Designing a minibinder against a Rhabditidae EGF-like domain-containing protein

This site on an EGF-like domain-containing protein from Rhabditidae poses a mixed chemical problem. A helix presents hydrophobic side chains among charged ones, while neighbouring strands and loops expose backbone groups that need hydrogen bonds if they lose contact with water. All structures and binding effects here are inferred by computation, not observed.

Target sequence: MKSYLFLSLILLLMNEVESAPEKIVKRDEETNEIDALIGEVEAAASTVSSMSNQVKERLNQLKAEALREANHTANSIVSRSCTAADCNERGSCLGTLENYVCFCQIGYSGKFCEDAVCDSNRDCNGRGLCLGTVNHLTCLCNLGFTGSRCETLIAKIS

Starting binder: NIYKMSILMKLMVILPRQMKKLERLEEASKQGDKSIENMHKKFQLINSIENLLVKFDKLKAEMQ

Here is the predicted structure of the unmutated complex.
């Protein structure tokens, strides 16, 4: 419910980007609606921030458990350890040469940190958020844009 | 700035979904799946979520 209303608020504010100086009389009523919409957007921003902090906290717990598990496995085998080269010098390697996992640096991904994470400005024309890697990406376009790389402007909705 | 809030709302759907997937992989580990394949999936998913959070923080900072 809050997410649906929030999406509607964003669409309305995008439509207000156009100038309409000829019909100033109705602006006062629209200004009250805009103030209410801004309040909803600010409340949603607080909720989004709180959720992201909760995700970060839980992620760090699960990451610590996964790291302990991987480290325990490496210590239980008499074998040579993997090195950073096994993760393409873009992450930390845990385990043996035969059985290891890579913990990649930010900006890299893949089983061996072989893939670069895509960039929103380069790969989505600065009009969306890029998800995935340079070879397998998805753009989440800003309102008003569409296309696989957010290259197409959408007609005004209202 | 408001366009960016639309994207942040989409991340509010995506991030919990990805976290739920990671919880399932961790539960599998606790129930005995100690395979290297399960470990790869966990680390790849952790890394994916971390990269998403970096993009989230960058987008939020660009809003002010």
């Amino acid at each position: 419910m809050k997410s649906y209303l929030f999406l509607s608020l964003i669409l309305l504010l995008m439509n207000e980007v156009e100038s309409a100086p000829e019909k100033i009389v109705k602006r006062d009523e629209e200004t009250n609606e805009i103030d209410a919409l801004i309040g909803e957007v600010e409340a949603a921003a607080s909720t989004v921030s709180s959720m992201s902090n909760q995700v970060k906290e839980r992620l760090n717990q699960l990451k610590a458990e996964a790291l302990r598990e991987a480290n325990h496995t490496a210590n239980s085998i008499v074998s040579r350890s993997c090195t950073a080269a096994d993760c393409n010098e873009r992450g930390s390697c845990l385990g043996t040469l035969e059985n290891y996992v890579c913990f990649c640096q930010i900006g890299y991904s893949g089983k061996f940190c072989e893939d670069a994470v895509c960039d929103s400005n380069r790969d989505c024309n600065g009009r969306g958020l890029c998800l995935g890697t340079v070879n397998h990406l998805t753009c989440l376009c800003n309102l008003g844009f569409t296309g696989s790389r957010c290259e197409t402007l959408i007609a005004k909705i209202s | 700035n408001i366009y960016k809030m639309s994207i942040l709302m989409k991340l509010m759907v995506i991030l919990p979904r990805q976290m739920k997937k990671l919880e399932r992989l961790e539960e599998a580990s606790k129930q005995g799946d100690k395979s290297i394949e399960n470990m790869h999936k966990k680390f790849q998913l952790i890394n994916s979520i971390e990269n998403l959070l970096v993009k989230f923080d960058k987008l939020k900072a660009e809003m002010q």

The binder's first helix includes positions 2 to 30, and its second includes positions 36 to 60. Mutations and numbered positions always belong to the binder. Each mutant is compared with the parent sequence, the best design so far.

The first mutant combines I to L at position 36, M to A at 39, H to G at 40 and N to K at 51. The model's output is greatly impaired binding, with no reliable placement on the target. In the parent sequence, binder H40 hydrogen bonds to the backbone of target Y100, and binder N51 to that of target G107 and Y108. Losing these bonds may matter, and glycine can also loosen a helix.

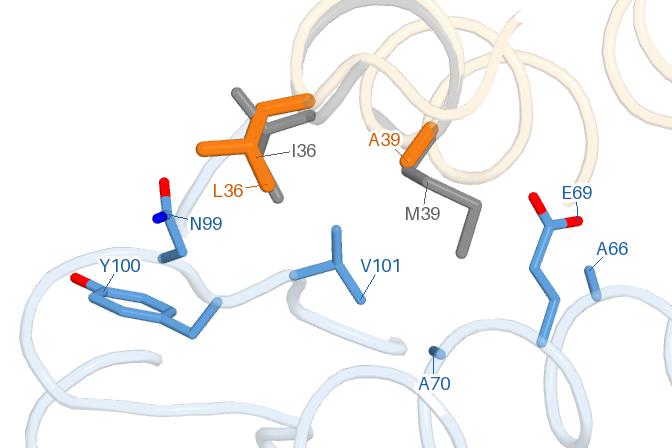
I to L at 36 and M to A at 39, overlaid on the parent pose near target E69, A70 and N99, with old side chains gray, new ones orange and target residues blue. Only one of the repeated predictions is pictured each time, with dashes for its possible hydrogen bonds; only those that persist from model to model count as bonds in the text.

In our computational screen, L to Y at position 15, K to Q at 42, Q to L at 44 and L to Q at 53 are predicted to weaken binding sharply. No convincing complex forms. Glutamine cannot reproduce binder K42's salt bridge to target E69, and may be too polar where binder L53 rests against target V55 and K56.

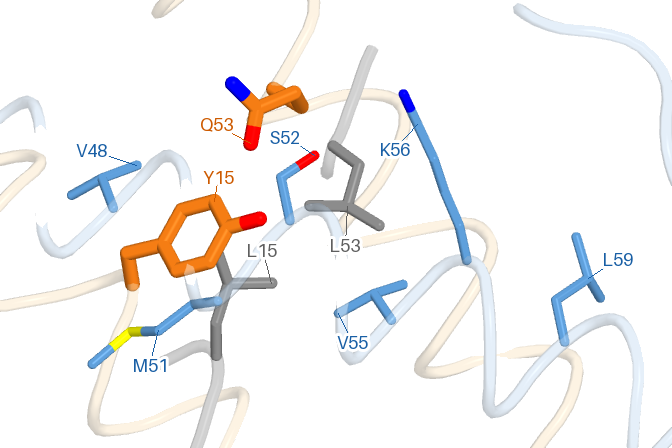
L to Q at 53 and L to Y at 15, with target M51, V55 and K56.

With S to E at position 6, K to R at 10, I to V at 46 and K to A at 55, predicted affinity falls steeply. The binder's placement becomes uncertain. One plausible cost is that alanine cannot replace binder K55's hydrogen bonds to the backbone of target C118 and C130.

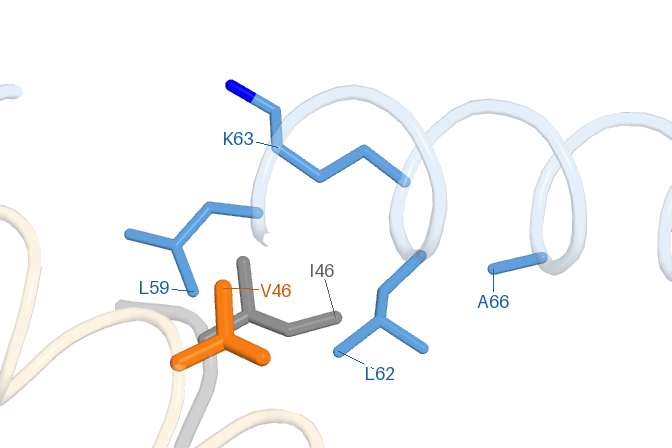
I to V at 46, with target L59, L62 and K63.

Introduced together, Y to K at position 3, M to I at 5, S to M at 6 and M to Q at 19 are a predicted setback. Binder Q19 keeps methionine's contacts with target V55 and R58 but loses L59, perhaps because an amide suits this hydrophobic patch poorly. Binder K3 only grazes target N142, which binder M6 now contacts.

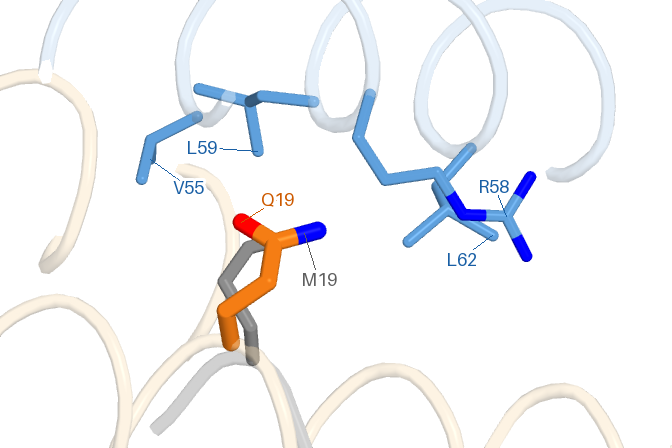
M to Q at 19, with target V55, R58 and L59.

For Y to K at position 3, M to I at 5 and E to D at 37, the model returns essentially unaltered binding. Position 3 loosens its contact with target N142, and neither binder I5 nor D37 steadily touches the target. The previous loss therefore probably comes from position 6, position 19 or both. The parent sequence stays.

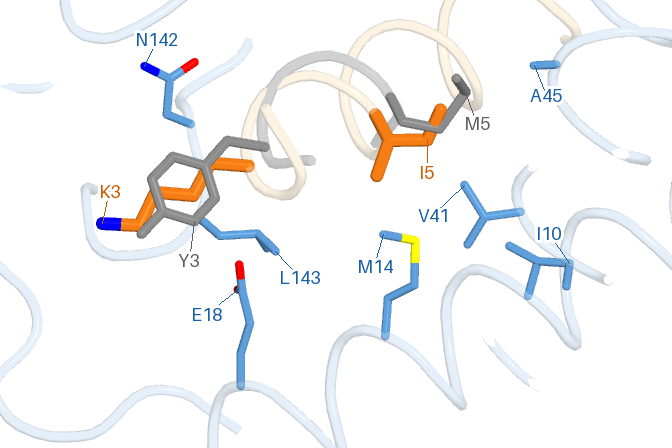
Y to K at 3 and M to I at 5, with target A45, N142 and L143.

The screen predicts that L to R at position 15, K to R at 30, E to N at 37 and I to N at 46 weaken binding severely. No dependable pose emerges. Binder I46 normally lies against target L59 and K63, and binder L15 brushes target M51, so polar replacements may be costly to bury.

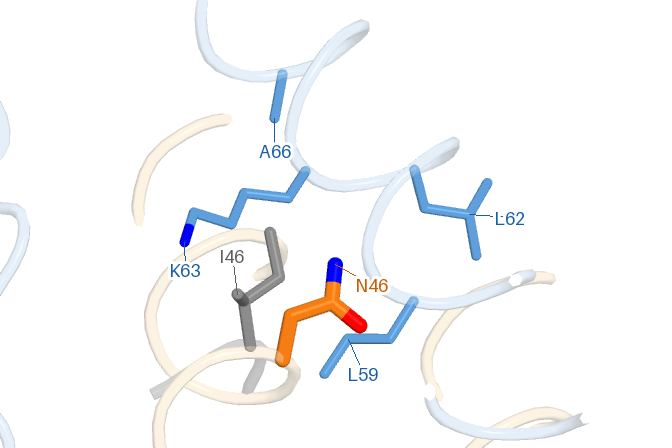
I to N at 46, overlaid on the parent pose near target L59 and K63.

With Y to D at position 3, M to K at 9, M to F at 12 and K to Y at 60, predicted affinity rises. Binder F12 retains target V48 and M51 and adds L13, M14, V17 and T47. Binder Y60 replaces a hydrogen bond to target S49 with packing against A45 and S49. Binder K9 reaches target V17, while position 3 stays on target N142. Broader aromatic packing may explain the gain, although no mutation is isolated. All four enter the parent sequence.

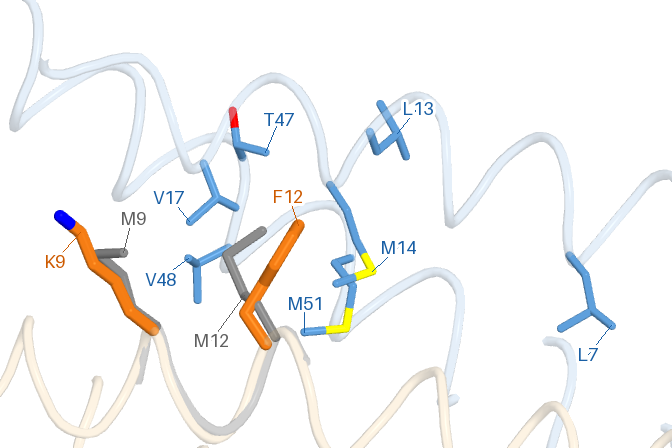
M to F at 12 and M to K at 9, with target V17, V48 and M51.

In this new parent sequence, D to E at position 3, L to R at 15 and E to H at 50 are a large predicted setback. The binder shifts, position 15 leaves target M51 for M14, and position 50 loses its salt bridge to target K63. Binder K10 and L11 also leave target L140 and L129, suggesting a poorer fit against the strands.

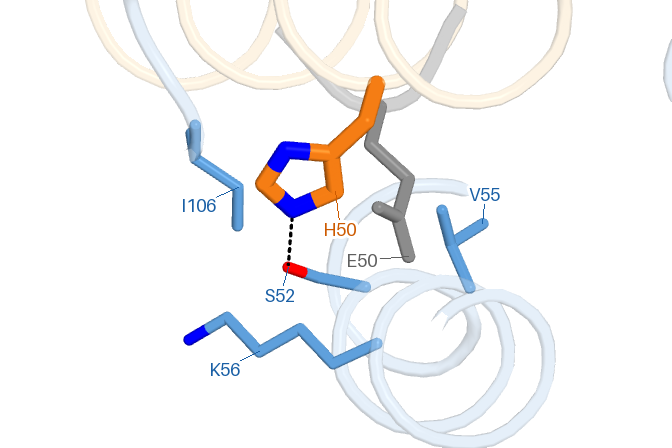
E to H at 50 near target V55, K56 and I106, with the parent overlaid on the new pose.

Model output for D to G at position 3, I to M at 49, E to R at 50 and F to Y at 56 shows little change in binding. In a shifted pose, position 50 trades its salt bridge for packing against target F103 and I106 and a hydrogen bond to the C104 backbone. Position 49 moves from target L59 to V55. Gains may offset losses, and nothing is carried forward.

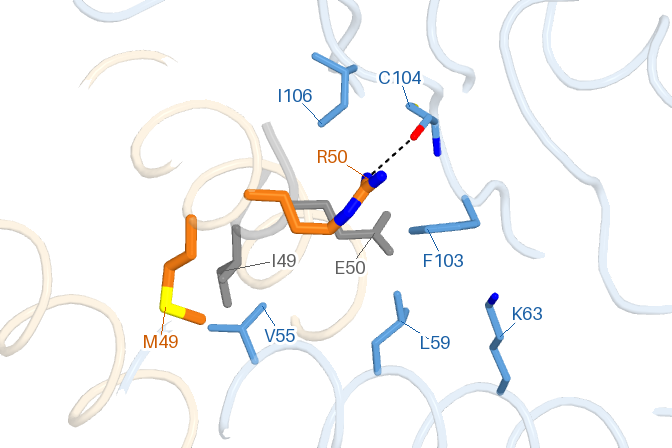
E to R at 50 and I to M at 49, with target V55, K63, F103 and C104.

In the screen, I to K at position 2, L to M at 11, N to L at 47 and L to F at 53 are predicted to weaken binding greatly. The model cannot settle on a complex. Leucine lacks the amide that binder N47 offers to the backbone of target C104 and Y108, and phenylalanine might crowd target V55 and K56.

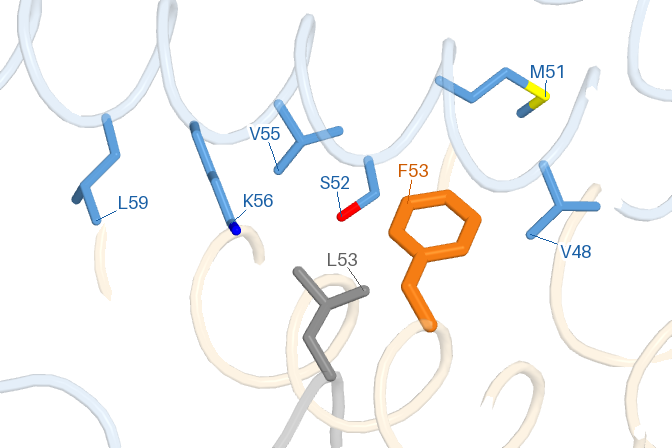
L to F at 53, with target S52, V55 and K56.

With M to K at position 19, Q to R at 44 and D to M at 57, computed affinity drops sharply. The binder moves, and position 19 abandons target V55, R58 and L59 for target L11. Lysine plausibly suits neither the hydrophobic residues nor the arginine. Position 57 also loses its salt bridge to target K56.

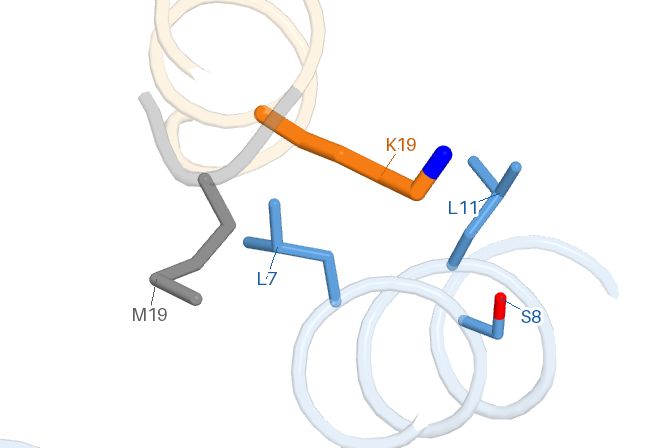
M to K at 19 near target L7, S8 and L11, with the parent overlaid on the new pose.

Together, K to E at position 10, F to V at 43 and Q to M at 44 are a predicted improvement. The smaller binder V43 keeps target V101 and F103 while releasing A66, L67, A70 and L94. Position 44 adds target G110 alongside K111, and position 10 stays on target L140. Binder N47 switches a backbone hydrogen bond from target Y108 to C102. Less bulk may let the second helix settle against the strands, but the credit belongs to the set, which joins the parent sequence.

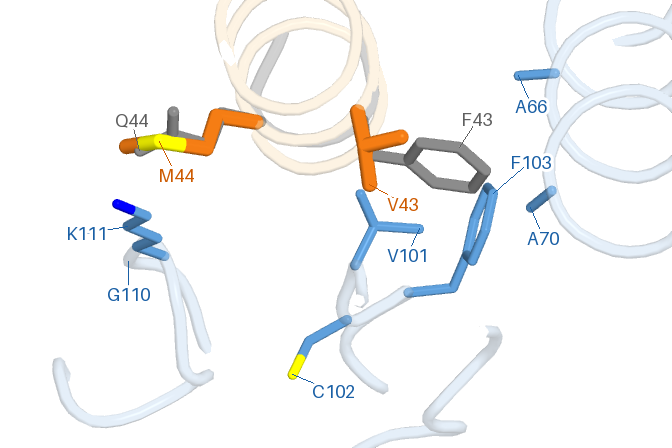
F to V at 43 and Q to M at 44, with target V101, F103, G110 and K111.

For P to Y at position 16, M to I at 39, I to F at 46 and N to V at 47, the model reports severely impaired binding. The pose changes, and binder M19 leaves target V55 and R58. Binder V47 has no lasting contact, whereas asparagine bonds to the backbone of target C102 and C104. This again suggests a need for the amide.

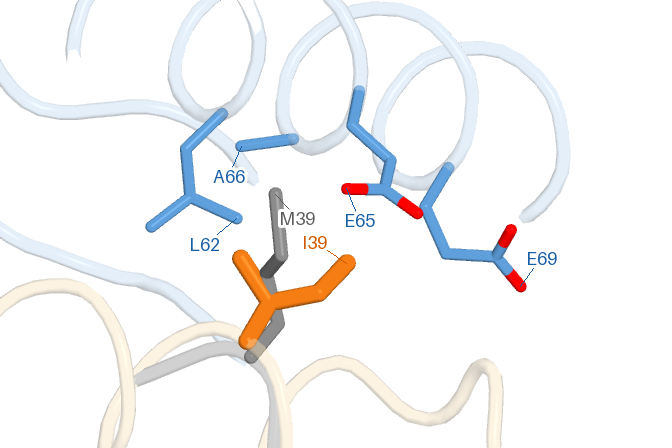
M to I at 39 near target A66 and E69, with the parent overlaid on the new pose.

Our screen predicts that L to M at position 11, M to K at 39, I to E at 46 and K to W at 55 weaken binding drastically. Without a trustworthy pose, the old contacts are our only guide. Glutamate would put charge against target L59, and tryptophan removes the amino group that bonds to the backbone of target C118 and C130.

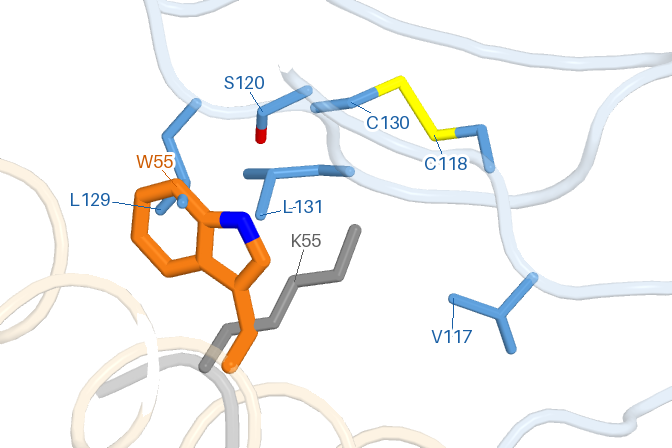
K to W at 55, overlaid on the parent pose near target C118, L129 and C130.

With M to I at position 5, K to I at 9, V to E at 54 and Y to E at 60, modelled affinity falls. Binder E54 still meets target I106, now setting a charge against a hydrophobic side chain. Binder E60 hydrogen bonds to target S49 but loses tyrosine's packing against target A45. Either exchange could contribute.

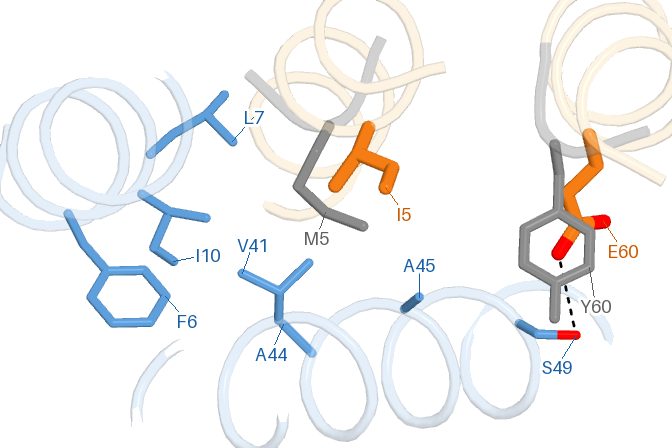
M to I at 5 and Y to E at 60, with target V41, A45 and S49.

Introduced into this binder, D to E at position 3, M to F at 39, I to V at 46 and Y to F at 60 are predicted to be roughly neutral. Despite a shift, binder F39 keeps target A66 and V101, binder V46 keeps target L59, and binder F60 keeps target A45. Preserving hydrophobic character may be enough here. The parent sequence stands.

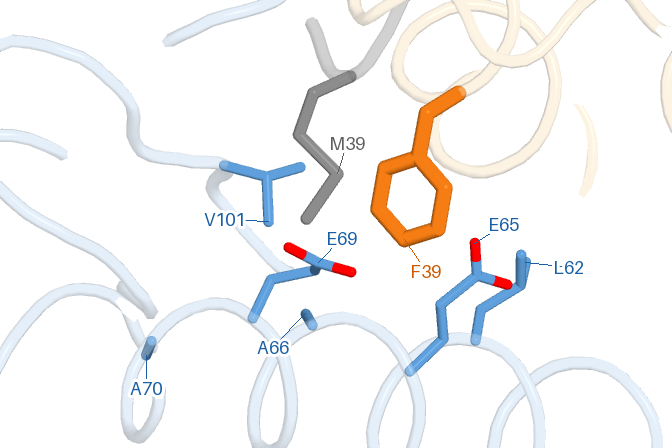
M to F at 39, with target L62, E65, A66 and V101.

Model output for I to V at position 36, M to Y at 44, E to M at 50 and L to V at 53 indicates about the same binding. As the binder repositions, its M50 meets target L59 and I106, perhaps compensating for the lost salt bridge to target K63. Position 53 moves from target V55 and K56 to V48. These mutations are not kept.

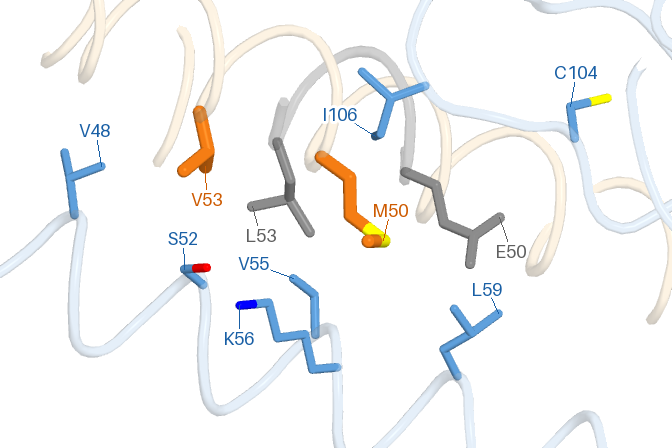
E to M at 50 and L to V at 53, with target V48, L59 and I106.

In the screen, I to Q at position 36, K to R at 42, L to M at 52 and D to K at 57 are predicted to strengthen binding. The pose shifts, and position 42 moves its salt bridge from target E69 to E65 while resting on L62. Position 57 exchanges its salt bridge to target K56 for packing against V48 and a hydrogen bond to S52. Binder Q36 stays on target N99, and binder M52 only skims target L131. Long basic side chains may help by combining packing with polar bonds. All four mutations are kept.

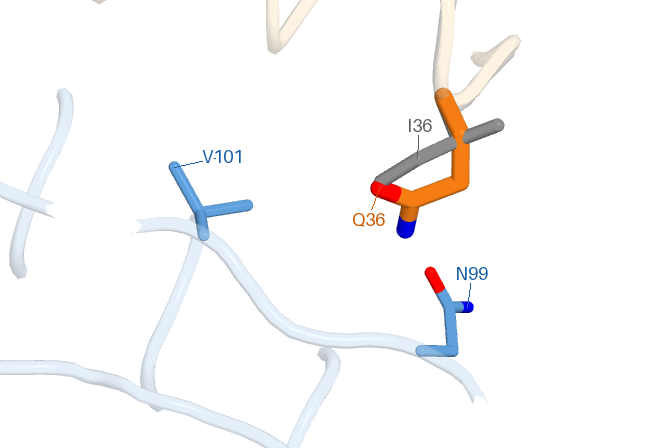
I to Q at 36 near target N99 and V101, with the parent overlaid on the new pose.

This mutant is the best design overall, with a confidently modelled interface and far better predicted binding than the start.

Final binder: NIDKMSILKELFVILPRQMKKLERLEEASKQGDKSQENMHKRVMLINSIENMLVKFKKLYAEMQ

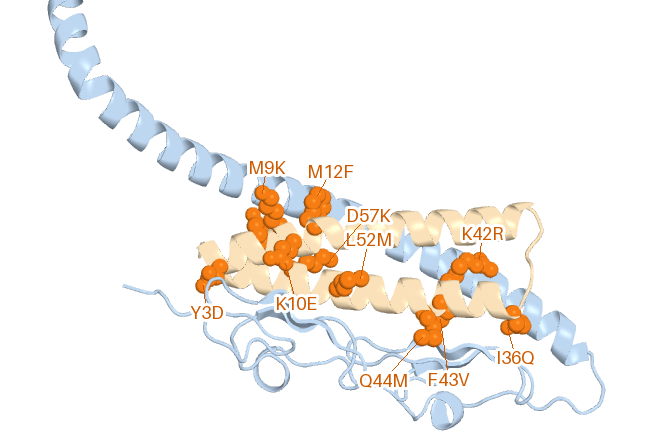
The final complex, with the target pale blue, the binder pale orange and side chains that differ from the start as orange spheres.

The predictions favor hydrophobic coverage of the target helix: binder F12 against target A44, T47 and V48, binder M19 and L53 against target M51 and V55, binder I46 against target L59, and an aromatic residue at position 60 against target V41 and A45. On the strands, a valine at position 43 suffices for target V101 and F103, with binder M44 beside target G110 and K111.

They also favor keeping binder N47, N51 and K55, which hydrogen bond to the target backbone, and the best design pairs binder R42 with target E65 and binder E23 and E26 with target R58. Positions 3 and 50 appear more tolerant. Because the mutations come in groups, each preference remains an inference, but the predictions consistently disfavor mutants that put polar or charged side chains at 19 or 46, put arginine at 15, or replace the backbone-binding side chains at 47, 51 and 55.